Reading a nanobody interface, mutant by mutant

The target is a putative pterin-4-alpha-carbinolamine dehydratase from Bacteroidota, possibly a single domain of the full protein. The binding site covers a helix near its N terminus, the adjoining loops and a short stretch of strand.

Target sequence: MKALTKDEIAGYLALNLKDWTFEGNAIKRDFKIETFVEAFSFMTAIALVLEKIDHHPDWSNSYNKVSIVLSTHSAKGITHHDIDLAEKIDGTYKRYAQ

Starting nanobody: QVQLVESGGGSVQAGGSLRLSCAASGYSVSTLTHGWFRQAPGKEREGVAALIWSTGLAYYADSVKGRFTVSLDNAKNTVYLQMNSLKPEDTALYYCAAFDPRQGGRITLESFVYWGQGTQVTVSA

All structures and binding outcomes here come from a computer model, and none is measured in an experiment. Numbering runs sequentially along each chain and follows no antibody scheme. Substitutions are always in the nanobody, and each mutant is compared with the parent sequence, meaning the best design so far.

The first mutant changes T to G at position 33, W to K at 53 and T to Q at 108. T33 in CDR1 hydrogen-bonds to and packs against target D7, the backbone of W53 in CDR2 bonds to that same aspartate, and T108 in CDR3 rests on target T21. Is this set expected to enhance or reduce affinity?

Result: It is expected to reduce it greatly, and no reliable complex emerges. Glycine cannot supply threonine's side-chain bond to D7, a plausible cause, though the three effects cannot be separated.

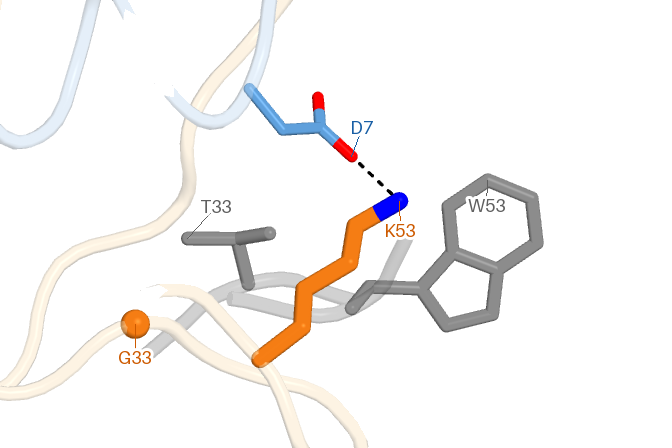
W to K at 53 and T to G at 33 beside target D7, with old side chains gray, new ones orange and target residues blue. Each close-up shows one of several predicted models, with close polar atoms joined by dashes; only those that persist from model to model count as bonds in the text.

Now take G to P at position 104, I to V at 107 and L to V at 109, all in CDR3. G104 grazes target K6, and L109 lies against target A14. I107 packs on target K6, A10 and F22 and pairs its backbone with that of F22. Does the mutant stick better?

Result: Yes, predicted binding improves, and this becomes the parent sequence. P104 and V107 keep the earlier contacts, V109 adds target K18, and nanobody F99 now reaches K6. Smaller branched side chains and a stiffer loop may help CDR3 settle.

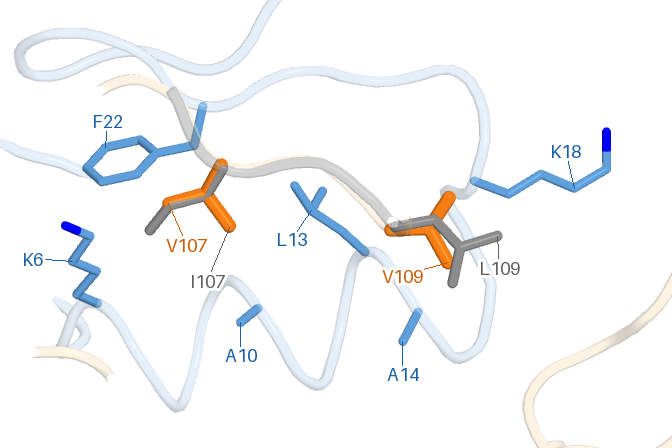
I to V at 107 and L to V at 109, with target K6, A10, L13, A14, K18 and F22.

S54 in CDR2 hydrogen-bonds to target T5 and D7, packs on T5, and also bonds to D7 through its backbone. Is S to Y at position 54 a gain, a loss or neutral?

Result: A large predicted loss, with no dependable binding pose. Serine's short hydroxyl group fits close to the start of the target helix, where a tyrosine ring probably cannot reproduce its bonds.

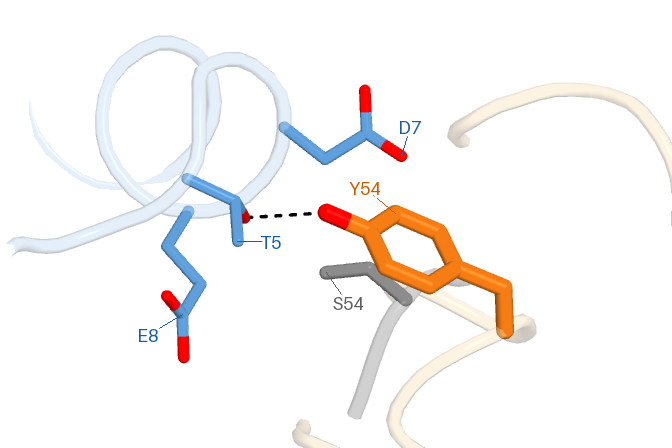
S to Y at 54, with target T5, D7 and E8.

Consider P to N at position 101, P to D at 104 and V to F at 107. P101 packs on target D7, P104 brushes target K6, and V107 sits against target K6, A10 and F22. Should affinity rise or fall?

Result: It is expected to fall sharply, and the model cannot place the nanobody with confidence. Phenylalanine may crowd the space between helix and strand, and removing two prolines may loosen CDR3.

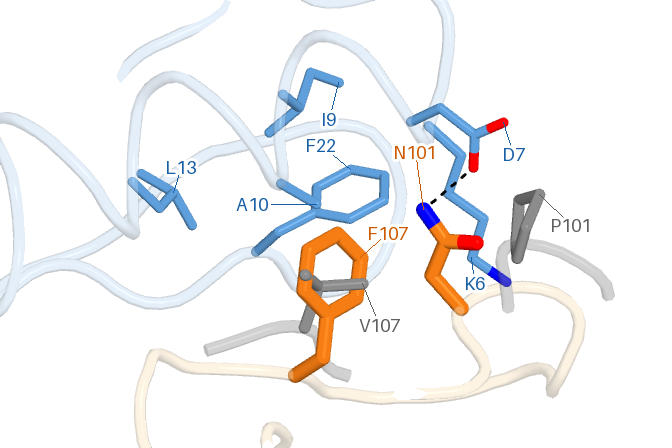
V to F at 107 and P to N at 101, with target K6, D7, I9, A10, L13 and F22.

Another mutant carries W to K at position 53, S to K at 54 and V to E at 107. W53 and S54 both bond to target D7, S54 also holds target T5, and V107 packs on target K6, A10 and F22. Does it hold the target more tightly?

Result: No, predicted binding is much worse, and the pose is uncertain. Lysine removes the hydroxyl at 54, while glutamate brings charge to a largely nonpolar contact. Either could be enough.

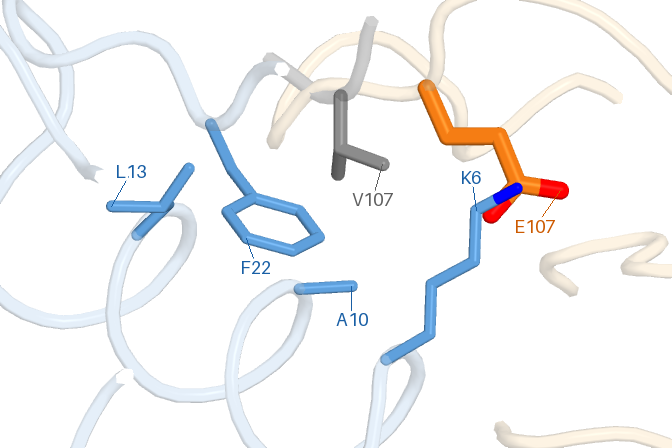
V to E at 107, laid onto the earlier design's pose, with target K6, A10, L13 and F22.

Next come I to R at position 52, S to R at 54 and G to D at 105. I52 packs on target D7 and E8, S54 bonds to target T5 and D7, and G105 lies at the edge of target K6. Gain, loss or neutral?

Result: A heavy predicted loss, without a trustworthy complex. The new charges complement nearby target residues on paper, but that probably cannot make up for the close fit of isoleucine and serine.

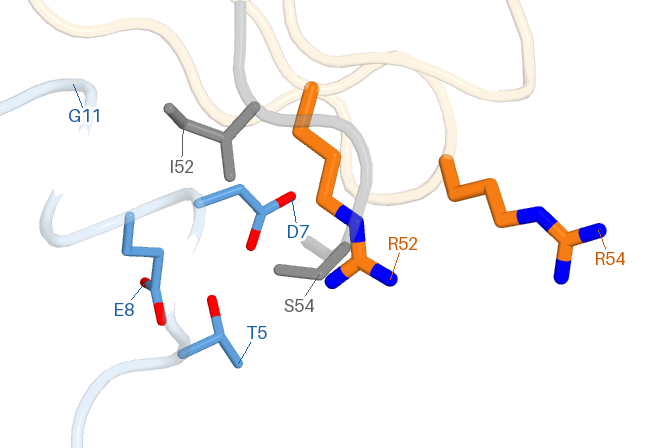
I to R at 52 and S to R at 54, laid onto the earlier design's pose, with target T5, D7, E8 and G11.

W53 meets target D7 through a backbone hydrogen bond. Is W to Q at position 53 expected to enhance or reduce affinity?

Result: It is expected to enhance it, and the substitution is carried forward. Q53 makes the same backbone bond, so the contacts do not explain the gain. A polar side chain may simply suit a spot where the large ring has no steady partner.

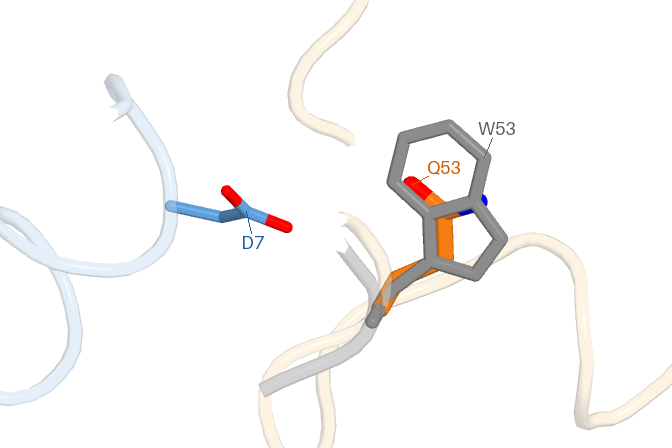
W to Q at 53, beside target D7.

In CDR3, change R to P at position 106, F to W at 112 and V to K at 113. R106 packs on target T21 and E23, F112 covers target A10 and A14, and V113 has no lasting target contact. Does binding get better?

Result: Yes, the model favors this mutant, making it the parent sequence. P106 touches only E23, W112 covers the same alanines, and K113 stays out of the interface. Proline may steady the loop and tryptophan may cover the helix more fully, but neither is tested alone.

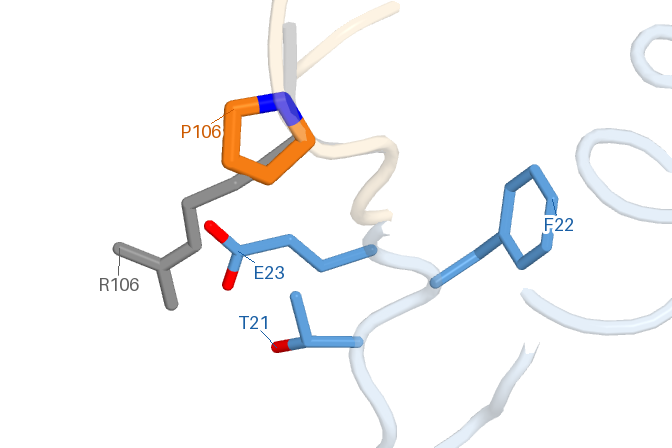
R to P at 106, with target T21, F22 and E23.

A50 in CDR2 only skims target G11, while P101 packs on target D7 and bonds through its backbone to target K6. How would you label A to P at position 50 together with P to H at 101?

Result: A predicted gain, and both substitutions are kept. P50 packs on target G11 and L15, and its ring plausibly fills the room left by glycine's missing side chain. H101 keeps the K6 bond but gives up the D7 packing, and nanobody W112 gains a hydrogen bond to the backbone of target A10.

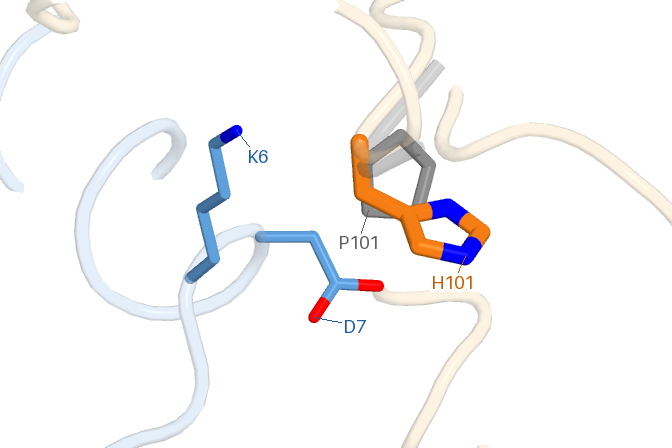
P to H at 101, with target K6 and D7.

Try P to T at position 50, T to H at 55 and W to I at 112. P50 rests on target G11 and L15, T55 on target E8, and W112 on target A10 and A14, with a hydrogen bond to the A10 backbone. Is affinity likely to go up or down?

Result: Far down, by prediction, with no convincing pose. Isoleucine lacks both the broad ring and the bond donor of tryptophan, though the other two substitutions may also disturb packing on the helix.

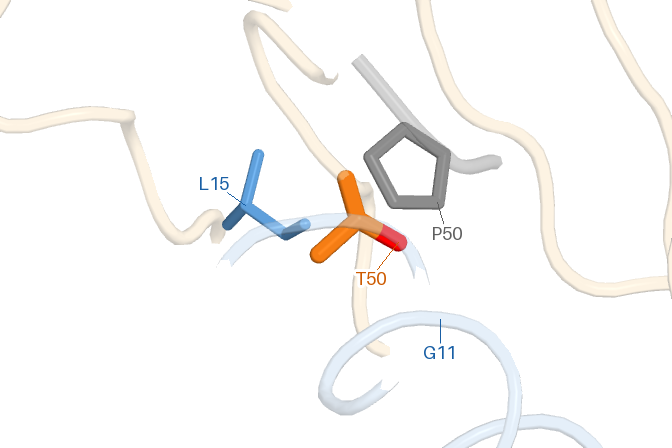
P to T at 50, with target G11 and L15.

This mutant has T to L at position 33, S to K at 54 and F to L at 99. T33 and S54 hydrogen-bond to target D7, S54 also binds target T5, and F99 in CDR3 spans target K6, D7 and A10. Does it stick better?

Result: No, modelled binding is far weaker. L33 packs on D7 without bonding, K54 has no steady contact, and L99 only grazes A10. Nanobody G47 and Q53 lose backbone bonds to target A14 and D7, and T55 leaves target E8. New contacts from H101 to D7 and P50 to A14 apparently cannot compensate.

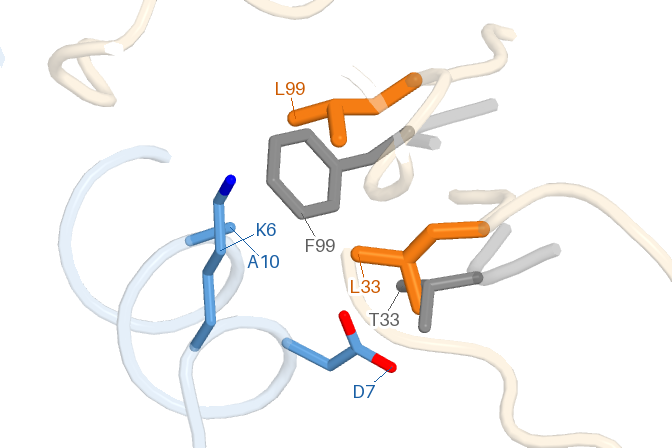
F to L at 99 and T to L at 33, with target K6, D7 and A10.

Take S to P at position 54, Y to W at 59 and F to D at 99. S54 bonds to target T5 and D7, Y59 in CDR2 bonds to target E8 and packs on target Y12, and F99 lies across target K6, D7 and A10. Gain, loss or neutral?

Result: A large predicted loss, leaving the pose unresolved. Proline has neither a hydroxyl nor a backbone NH, tryptophan lacks tyrosine's hydroxyl, and aspartate may repel D7. Any of these could contribute.

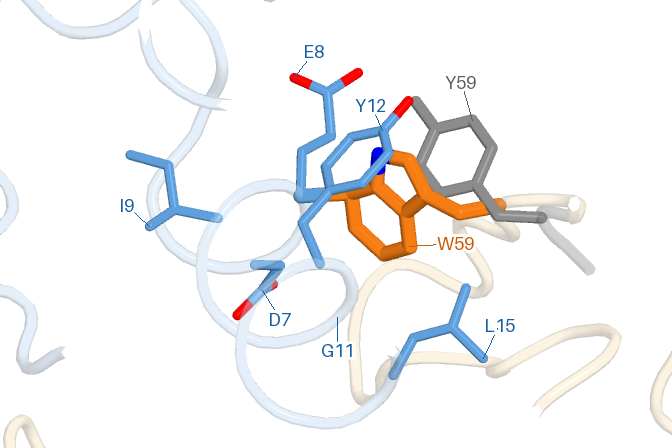
Y to W at 59, with target D7, E8, I9, G11, Y12 and L15.

Now pair S to L at position 54 with V to L at 107. S54 bonds to target T5 and D7, and V107 packs on target K6, A10 and F22. Is the pair expected to enhance or reduce affinity?

Result: It is expected to reduce it greatly. L107 keeps all of valine's contacts, whereas L54 loses steady contact, Q53 loses its D7 bond and T55 leaves target E8. That pattern points to position 54 as the likelier cause.

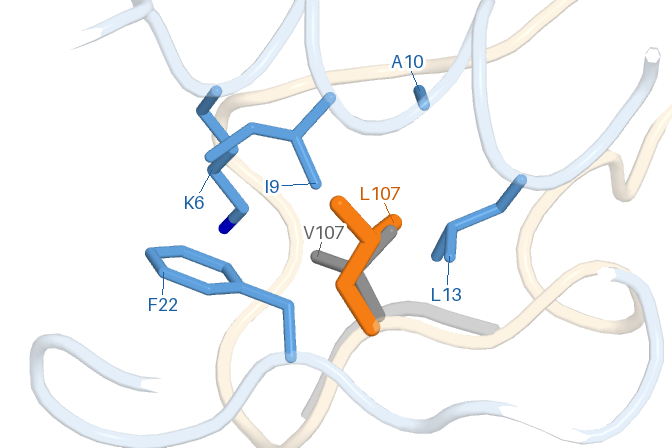
V to L at 107, with target K6, I9, A10, L13 and F22.

Q53 makes a backbone hydrogen bond to target D7. Does Q to R at position 53 tighten binding?

Result: No, predicted binding stays roughly where it was, and glutamine is retained. R53 forms a salt bridge with D7 in place of the backbone bond, apparently an even trade.

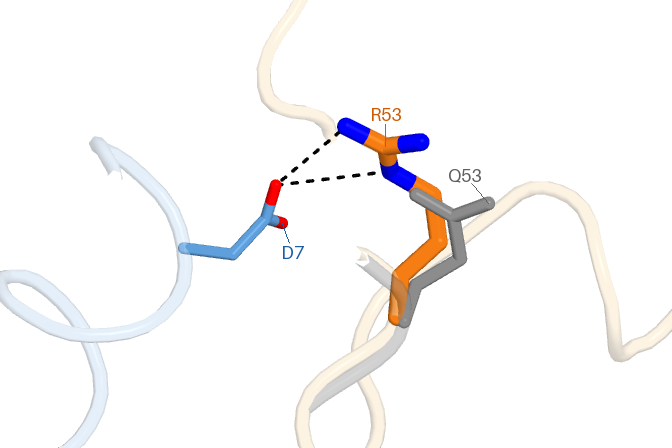
Q to R at 53, beside target D7.

Consider S to N at position 28, P to A at 50 and H to P at 101. S28 in CDR1 has no steady target contact, P50 packs on target G11 and L15, and the H101 backbone bonds to target K6. Which label fits: gain, loss or neutral?

Result: A predicted loss. N28 remains out of contact and P101 keeps the K6 bond, but A50 only skims G11 and L15, and nanobody G47 loses its backbone bond to target A14. This supports the P50 and H101 pair without separating their contributions.

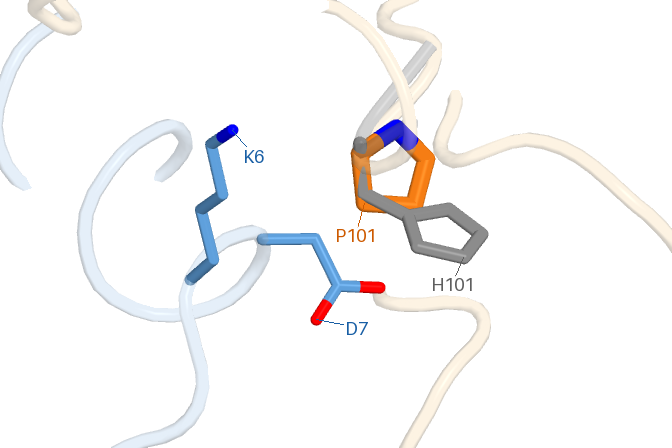
H to P at 101, with target K6 and D7.

V107 packs on target K6, A10 and F22 and pairs with the F22 backbone. Is V to T at position 107 expected to enhance or reduce affinity?

Result: It is expected to reduce it. T107 keeps the backbone pairing and touches A10 and F22, but loses K6. Since the two side chains are similar in shape, a hydroxyl probably suits this spot less well than a methyl group.

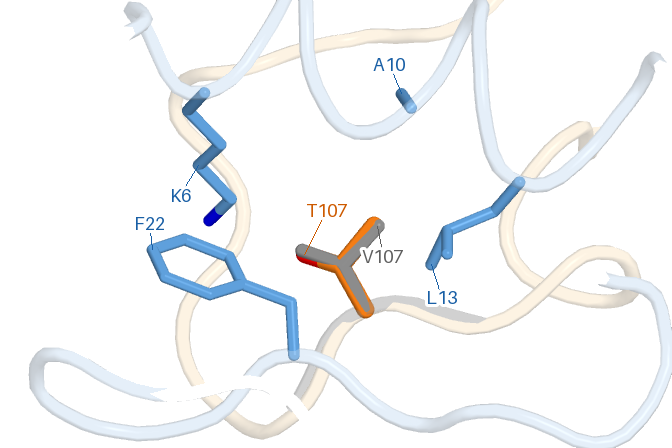
V to T at 107, with target K6, A10, L13 and F22.

The best design overall is the mutant that introduced P50 and H101, which also carries Q53, P104, P106, V107, V109, W112 and K113. It has a confidently modelled interface and is predicted to bind far better than the start.

Final nanobody: QVQLVESGGGSVQAGGSLRLSCAASGYSVSTLTHGWFRQAPGKEREGVAPLIQSTGLAYYADSVKGRFTVSLDNAKNTVYLQMNSLKPEDTALYYCAAFDHRQPGPVTVESWKYWGQGTQVTVSA

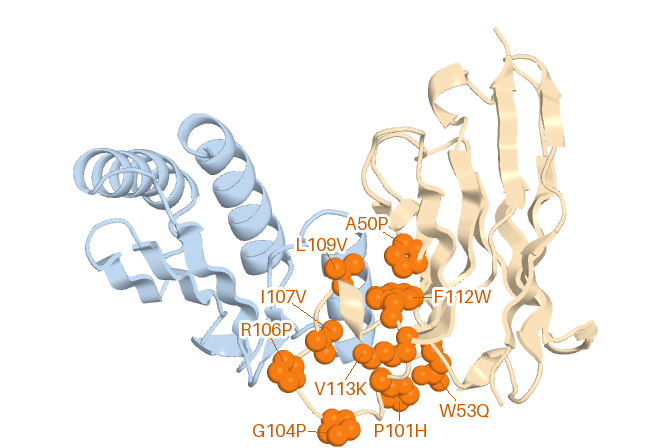
The whole final complex, with the target pale blue, the nanobody pale orange and side chains that differ from the start as orange spheres.

Around target T5, D7 and E8, the predictions favor short hydroxyl side chains, above all nanobody S54, supported by T33 and T55, with I52 and Y59 alongside. Position 53 works chiefly through its backbone and accepts glutamine or arginine. Along the helix they favor close nonpolar cover: F99 over target K6, D7 and A10, P50 over G11 and L15, W112 over A10 and A14, and V109 beside A14. Position 107 is best served by a compact hydrophobic residue whose backbone pairs with target F22. Much of this evidence comes from combined substitutions. The clearest things to avoid are replacing S54 with anything larger, putting a polar side chain at 107, and assuming that added positive charge will pay off just because the target is acidic nearby.